Designing a minibinder against a prevent-host-death family protein

How can a small protein grip a surface where greasy side chains lie among charged and polar ones, and where helices give way to a proline-rich loop? It must cover nonpolar groups without crowding them and find partners for the polar groups it buries. That is the problem posed by this site on a prevent-host-death family protein from Actinomycetes, whose sequence here may be only one domain.

Target sequence: MSVAYEDVPFSELLHHPAATAQRLDSVRALRLRRRDASDLALMRVEQLERDSAVVDFATRLIASLIRTGNVVALREALPDAVPWTVFLPAEDVDTFLAELIETASGAVALDTLAPIAILLTQWRHTAEIHADPALHAALTREPDGDLGPVPRPVVPDAE

The starting binder has 65 residues, forming four strands and a helix: RLKIYDFKRDPDTDVTSVAMKSEDKVRIRVVRGNELIGNIPFPPDVDIEEVKEIAEELFELIASQ

Co-folded model of the target and the binder:
Amino acid sequence: MSVAYEDVPFSELLHHPAATAQRLDSVRALRLRRRDASDLALMRVEQLERDSAVVDFATRLIASLIRTGNVVALREALPDAVPWTVFLPAEDVDTFLAELIETASGAVALDTLAPIAILLTQWRHTAEIHADPALHAALTREPDGDLGPVPRPVVPDAE
Amino acid sequence: RLKIYDFKRDPDTDVTSVAMKSEDKVRIRVVRGNELIGNIPFPPDVDIEEVKEIAEELFELIASQ
């Protein structure tokens, strides 16, 4: 089982650098929390390189399947690779696959994985809503009446 | 089809805030438990990053109550 990351304040790295780095002997990565900026990750370079090599291999394999027109194989593999897709309606699975193919092609061209990660997160949330019928009904129910126009920059009351 | 741009949940207040698109309509919906307590519609050409910023501010305000 892969070891999860551990949260520490960024100030701990600054004040206790050797002790902070030694925590990587027992976890895969540290999440360095920062108060006024995005969190950072600390990991051994060897771990980063291994992860990158696996991602590069998987990305090239997917791109090759897209390029050769083997979309059927990708769709058949989807439930094993992305199990939460079982909660999506069938037409949404088709849409997800098309968006994933388009996004992956662009991500390879830009040498970045962030667009793929964002897409997966958004679709996972869609699946989570479909898996919860009460939440799905609450979010998709037609509201009684008009709750008003969209004012900028206004925060609606909690009523 | 339901598209989710932002999804935040506060277990302490049981508030869920969702920036979403369905039936070509972009909106923010806020639920407490299973009750819809907020709905902000947006024009279809709205900048989704603005929607996400508004959803963040709304979630912070509601969750702090």
């Amino acid at each position: 089982m892969s070891v999860a990351y551990e949260d520490v304040p960024f100030s701990e790295l600054l004040h206790h650098p050797a002790a902070t780095a030694q925590r990587l002997d027992s976890v895969r990565a540290l999440r360095l929390r920062r108060r006024d900026a995005s969190d950072l990750a600390l990991m051994r370079v060897e771990q980063l390189e291994r992860d990158s090599a696996v991602v590069d291999f998987a990305t090239r394999l997917i791109a090759s399947l897209i390029r050769t027109g083997n979309v059927v194989a990708l769709r058949e593999a989807l439930p094993d690779a992305v199990p939460w897709t079982v909660f999506l309606p069938a037409e949404d699975v088709d849409t997800f696959l098309a968006e994933l193919i388009e996004t992956a092609s662009g991500a390879v061209a830009l040498d970045t994985l962030a667009p793929i990660a964002i897409l997966l997160t958004q679709w996972r949330h869609t699946a989570e809503i479909h898996a919860d019928p009460a939440l799905h009904a609450a979010l998709t129910r037609e509201p009684d009446g008009d709750l008003g126009p969209v004012p900028r920059p206004v925060v609606p009351d909690a009523e | 089809r339901l598209k989710i741009y932002d999804f935040k949940r506060d277990p302490d207040t049981d508030v869920t805030s969702v920036a979403m698109k369905s039936e070509d309509k972009v909106r923010i919906r806020v639920v407490r438990g299973n009750e819809l307590i907020g709905n902000i519609p947006f024009p279809p050409d709205v900048d989704i990053e603005e929607v996400k910023e508004i959803a963040e501010e709304l979630f912070e305000l509601i969750a702090s109550q």

All structures and binding effects below are a prediction model's estimates, not measurements. Each variant is made from and compared with the best design so far, called the incumbent.

Do Val18 to Leu, Val31 to Thr and Pro41 to Ile together improve or worsen predicted binding? They worsen it greatly, and the model cannot place the variant reliably. In the starting binder, Val18 on the second strand and Val31 on the third both rest against target Leu139, with Val31 also reaching Ala138. Pro41, on the fourth, has no consistent partner. Extra bulk or a hydroxyl may disturb this nonpolar patch, but the substitutions cannot be judged separately here.

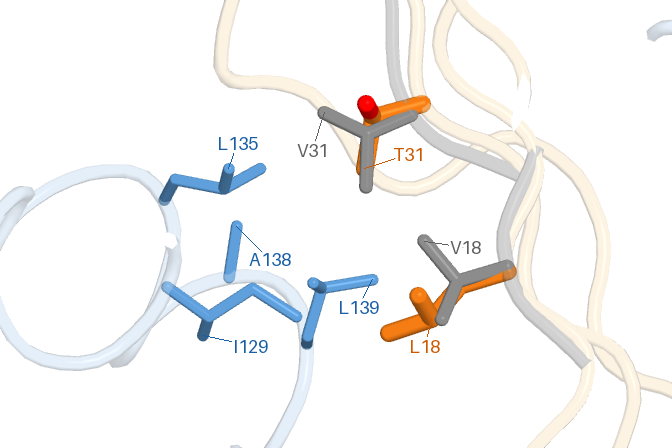
Val18 to Leu and Val31 to Thr, laid onto the earlier design's pose near Ala138 and Leu139, with old side chains gray, new ones orange and target residues blue. Each close-up shows one of several predicted models, with close polar atoms joined by dashes; the text follows the consensus of the predictions, so the two can differ.

How does modelled binding shift, if at all, with Leu2 to Met? It hardly shifts, so the incumbent stays. This first-strand leucine lies against target Ile129. Methionine keeps that contact and extends to His130, suggesting that another nonpolar chain serves equally well and the added reach is worth little.

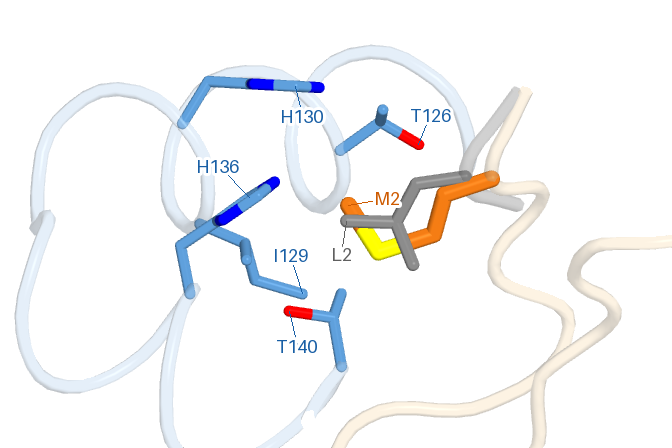
Leu2 to Met, with target residues including Ile129 and His130.

Which is predicted to bind more tightly, the Arg29 to Tyr variant or the incumbent? The incumbent is. From the third strand, Arg29 hydrogen-bonds to the backbone of target Leu139 and Arg141, where a helix ends. Tyrosine still touches Leu139 but loses those bonds, and the binder shifts so that its Leu2 trades target Ile129 for Thr140. Arginine's long, donor-rich side chain probably holds the binder in position.

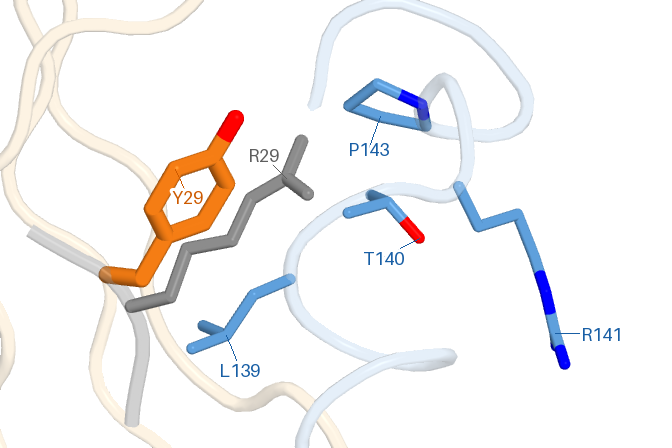
Arg29 to Tyr, with target Leu139, Thr140, Arg141 and Pro143.

Is the Leu2 to Ile variant expected to be a stronger binder? No, it binds about as well in the model and is not kept. Isoleucine retains target Ile129 and adds Thr126, while binder Met20 loses touch with target Leu139. Position 2 seems to accept nonpolar chains of different shapes.

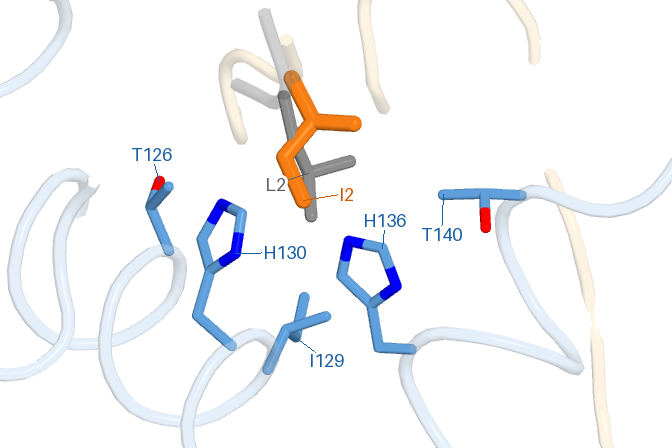
Leu2 to Ile, with target residues including Thr126 and Ile129.

What affinity change is expected from Leu2 to Asn, Ile40 to Trp and Gln65 to Asn? A large decrease, with no dependable structure for the complex. Asparagine puts a polar group where leucine covered target Ile129, and tryptophan greatly enlarges the fourth-strand residue that met Val150 in the target's loop. Either could be costly. Binder Gln65, at the chain's end, had no regular contact to lose.

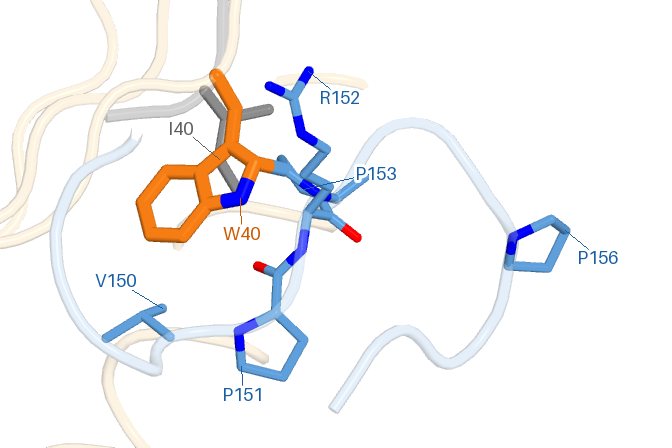
Ile40 to Trp, with target residues including Val150, Pro151 and Pro153.

Does predicted binding survive Val18 to Leu, on its own, intact? No, it weakens. Leucine keeps target Leu139 and also reaches Ile129, and binder Lys3 gains a salt bridge to target Glu99, so the contacts do not explain the loss. Perhaps the space suits valine's compact shape, or the strand benefits from a side chain branched close to the backbone.

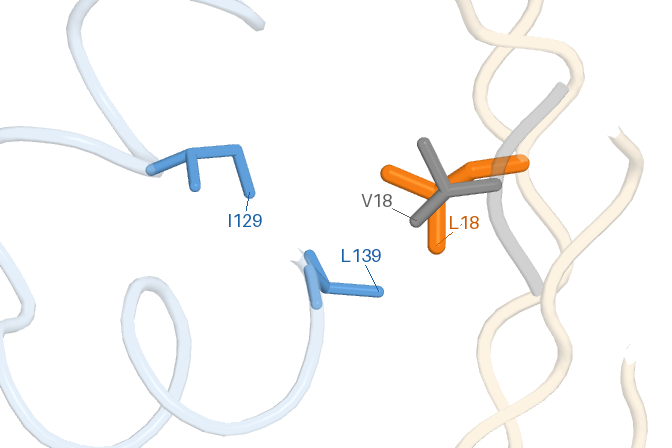
Val18 to Leu, with target Ile129 and Leu139.

Do Arg1 to Ala, Val18 to Trp and Asn39 to Val help or harm modelled binding? They harm it severely, leaving the binder's placement uncertain. Arg1, at the binder's tip, lay against target Asp92 and Trp123, while fourth-strand Asn39 only grazed Pro143 and Leu147. Tryptophan at 18 is a natural suspect, since even leucine did poorly there, but it is not tested alone.

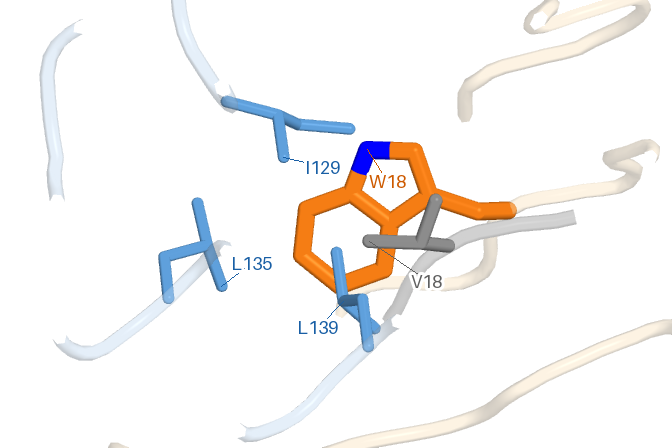
Val18 to Trp, with target Ile129, Leu135 and Leu139.

Which way, if any, does predicted binding move with Phe7 to Met? It moves upward, and this variant becomes the incumbent. Both side chains extend from the first strand onto target His125 and Ile129; flexible methionine may fit that helical surface more closely than a rigid ring. The salt bridge from binder Lys3 to target Glu99 also appears, although the weaker Val18 to Leu variant shows that it does not guarantee a gain.

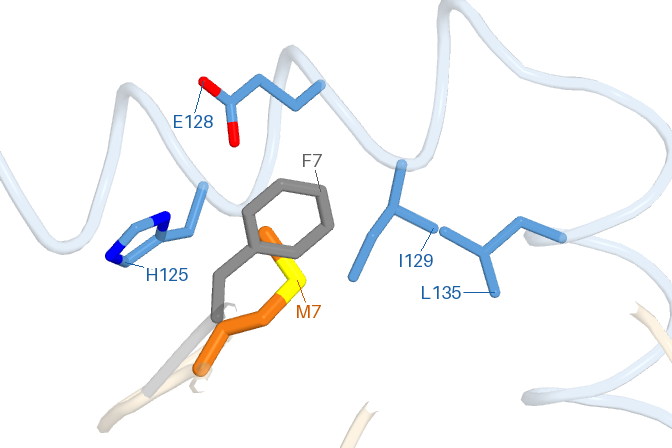
Phe7 to Met, with target His125, Glu128, Ile129 and Leu135.

Compare the incumbent with a variant carrying Thr16 to Ile, Asn39 to Ser and Ile62 to Tyr: which is modelled as tighter? The variant is, and all three substitutions carry forward. On the second strand, Thr16 had no stable partner, whereas isoleucine meets target Leu135. Ser39 merely brushes the target's loop, as asparagine did, and Tyr62 on the binder's helix now skims target Val150. The new nonpolar contact at 16 is a plausible reason, but the credit belongs to the set.

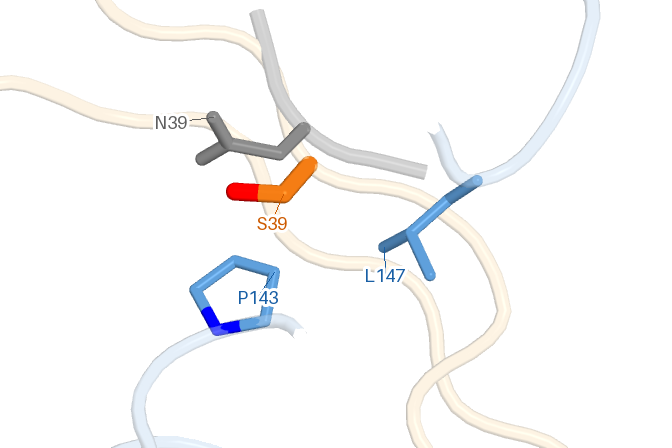
Asn39 to Ser, with target Pro143 and Leu147.

Is the Lys3 to Pro variant a stronger binder in the model? No, it is far weaker. First-strand Lys3 paired with target Glu99 and lay along Trp123, and proline does neither. The backbone hydrogen bond to target Thr126 also passes from binder Ile4 to Leu2, which picks up Thr140. Besides removing the charge, proline lacks a backbone NH and probably distorts the strand.

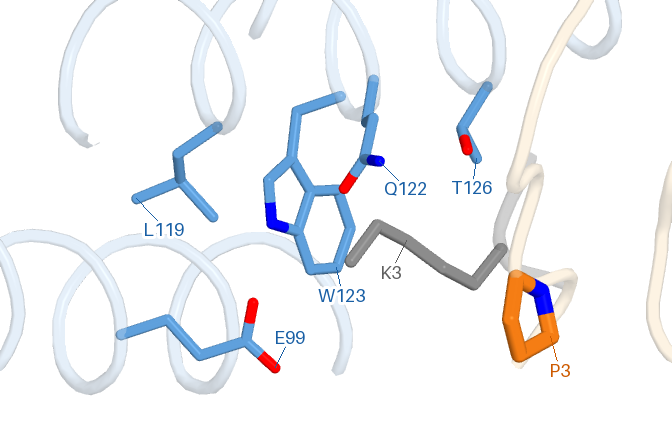
Lys3 to Pro, with target residues including Glu99, Trp123 and Thr126.

What is the expected affinity change for Leu2 to Ile, Tyr5 to Arg and Glu50 to Leu? A decrease. Ile2 keeps target Ile129 and adds Thr140, first-strand position 5 retains its backbone hydrogen bond to target Gln122, and helix position 50 stays out of the interface. These contacts offer no explanation. Since Ile2 was neutral in an earlier design, suspicion leans toward the other substitutions.

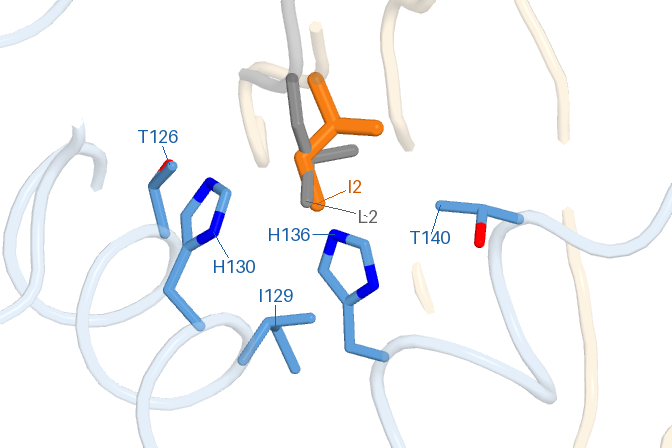
Leu2 to Ile, with target residues including Ile129 and Thr140.

Does modelled binding come through Arg1 to Leu, Ile4 to Gln and Gly38 to Ile intact? No, it falls sharply, and no trustworthy arrangement emerges. In the incumbent, Arg1 forms a salt bridge with target Asp92 and a hydrogen bond with Thr95. First-strand Ile4 covers target His125, Thr126 and Ile129, and fourth-strand Gly38 sits just within reach of Leu147. A polar glutamine may suit the Ile4 site poorly, though the lost charge or added bulk at 38 could contribute.

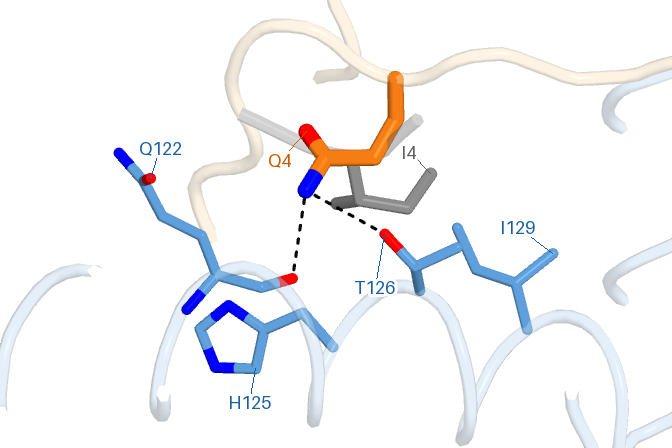
Ile4 to Gln, with target Gln122, His125, Thr126 and Ile129.

Do Arg1 to Met, Ile40 to Asn and Leu61 to Ala improve or worsen predicted binding? Neither; they look neutral, and the incumbent stands. Met1 gives up the salt bridge but rests on target Thr95 and Trp123. Asn40 keeps target Val150, hydrogen-bonds to its backbone and adds Pro149. On the binder's helix, Ala61 and Tyr62 reach target Pro153, while binder Val30 meets Val150. These gains may offset the loss, or none may matter much.

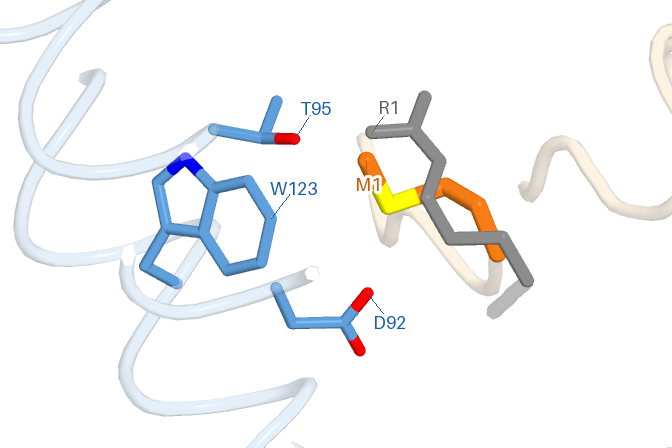
Arg1 to Met, with target Asp92, Thr95 and Trp123.

How does computed binding respond to Tyr5 to Ser, Leu61 to Gln and Tyr62 to Ile? It shifts downward. Ser5 preserves the backbone bond to target Gln122, Gln61 only grazes Pro153, and Ile62 gives up a faint contact with Val150. Such small differences hardly account for the result. Tyr5 may support the binder's own strand, which would fit the earlier decline with arginine there.

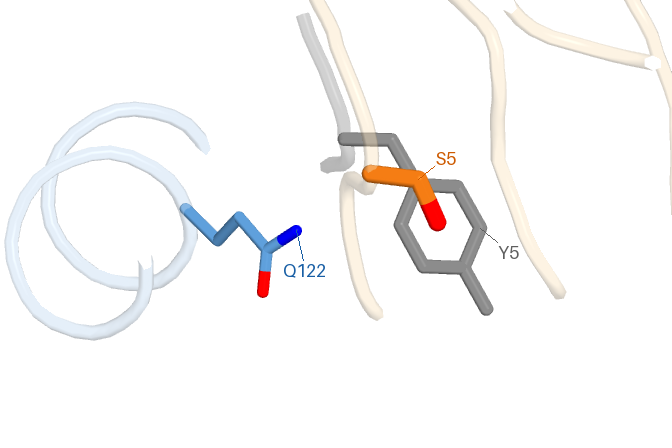
Tyr5 to Ser, with target Gln122.

Between the incumbent and a variant with Arg1 to His, Leu2 to Ser and Met7 to Leu, which should bind more tightly? The prediction favors the incumbent. His1 touches target Glu91 in place of arginine's polar bonds, and Ser2 loses Ile129, while Leu7 keeps methionine's partners. Target Gln122 loses its bond to the backbone of binder Tyr5 and engages Lys3 instead. Uncovering Ile129 is one plausible cost, consistent with the tolerance for nonpolar replacements at position 2.

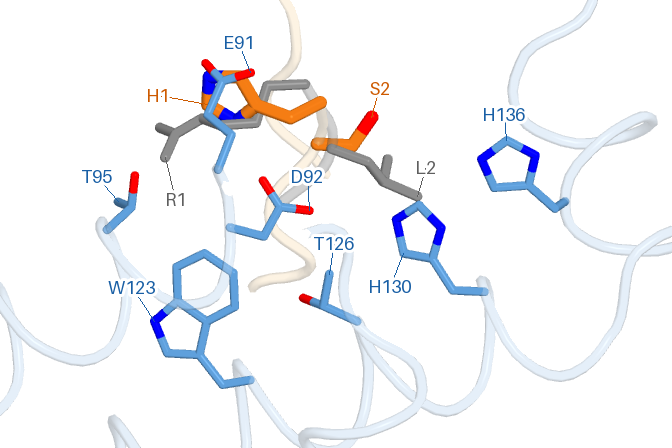
Arg1 to His and Leu2 to Ser, with target residues including Glu91, Asp92 and Thr126.

Do Tyr5 to Ser, Arg29 to Gln and Tyr62 to His make a stronger predicted binder? No, a much weaker one, which the model cannot seat with confidence. Glutamine is shorter than arginine and uncharged, so it may fail to hold the backbone of target Leu139 and Arg141. That fits the result with tyrosine at 29, but positions 5 and 62 were also changed in another weaker variant.

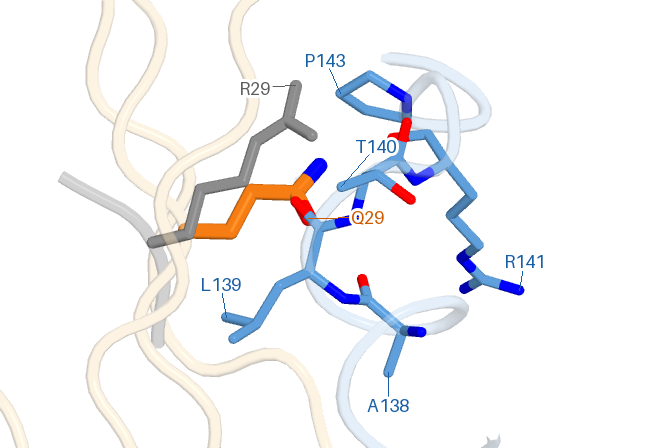
Arg29 to Gln, laid onto the earlier design's pose, with target residues including Leu139 and Arg141.

What affinity change is predicted for Lys3 to Leu, Val31 to Ile and Glu35 to Lys? A decrease. Leu3 loses target Glu99 and Trp123, and binder Tyr5 loses its backbone bond to target Gln122. Ile31 adds target Leu135 to valine's contacts and binder Met7 gains Glu128, while fourth-strand position 35 stays unengaged. As with proline at 3, losing lysine's interactions may outweigh gains elsewhere.

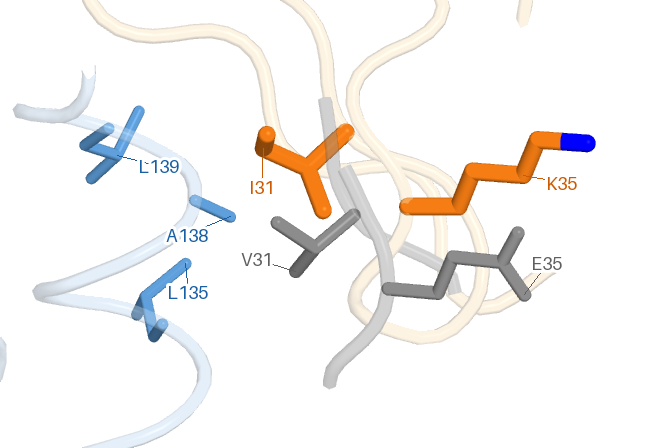
Val31 to Ile and Glu35 to Lys, with target Leu135, Ala138 and Leu139.

Does predicted binding survive Arg1 to Ser, Lys21 to Arg and Ser22 to Tyr intact? Yes, and it improves, making this the incumbent. Ser1 only skims target Glu91 and Asp92, so arginine's salt bridge is dispensable in this combination. On the second strand, position 21 remains without a partner, but Tyr22 reaches target Thr140, which serine did not. Binder Leu2 adds target Thr126 and Lys3 hydrogen-bonds to Gln122, while Arg29 loses its packing against Leu139 but keeps its hydrogen bonds. The new ring contact and a better-seated first strand could both help.

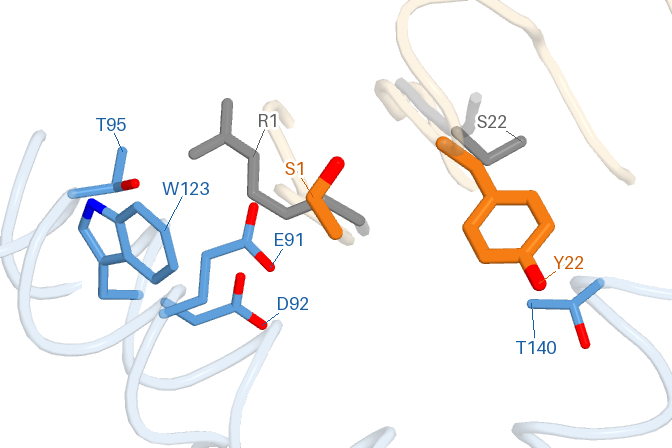
Arg1 to Ser and Ser22 to Tyr, with target residues including Glu91, Asp92 and Thr140.

Do Ser1 to Asp, Lys3 to Ala and Met20 to Lys improve or worsen modelled binding? They worsen it greatly, and the binder has no reliable placement. Aspartate brings negative charge near target Glu91 and Asp92, alanine cannot pair with target Glu99, and lysine puts a charge where second-strand Met20 covered target Leu139. Each is a plausible chemical mismatch, and their shares cannot be separated.

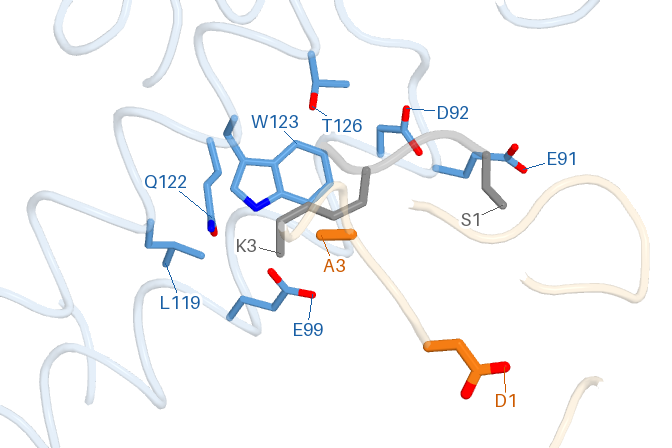
Lys3 to Ala and Ser1 to Asp, with target residues including Glu91, Asp92 and Glu99.

The best design overall carries Phe7 to Met, Thr16 to Ile, Asn39 to Ser, Ile62 to Tyr, Arg1 to Ser, Lys21 to Arg and Ser22 to Tyr. It has a confidently modelled interface and is predicted to bind far better than the start.

Final sequence: SLKIYDMKRDPDTDVISVAMRYEDKVRIRVVRGNELIGSIPFPPDVDIEEVKEIAEELFELYASQ

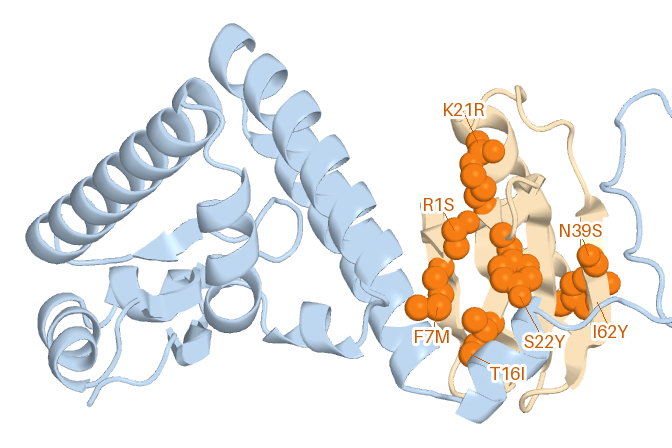
The whole final complex, with the target pale blue, the binder pale orange and side chains that differ from the start as orange spheres.

What, then, does this target want? The predictions favor a first strand that lays nonpolar side chains at binder positions 2, 4 and 7 across target His125, Thr126 and Ile129, with leucine, isoleucine or methionine at 2, isoleucine at 4 and methionine over phenylalanine at 7. The backbone at 4 and 5 bonds to target Thr126 and Gln122. Binder Lys3 supplies a positive partner for target Glu99, and Arg29 supplies hydrogen bonds to the backbone of target Leu139 and Arg141.

They also favor nonpolar cover for target Leu139 from binder Val18, Met20 and Val31. Binder Ile16 against target Leu135 and Tyr22 against Thr140 extend that surface, though each was tested only in combination. Binder Ile40 and Leu58 meet target Val150, where extra loop contacts brought no clear gain. Binder Glu23 remains near the like-charged target Glu142, an untested opportunity.

The predictions disfavor proline at 3, a larger residue at 18 and the loss of Arg29. With less certainty, they also disfavor other replacements of Lys3 or Tyr5 and polar side chains at 2, 4, 20 or 31, where the binder covers the target's nonpolar patches.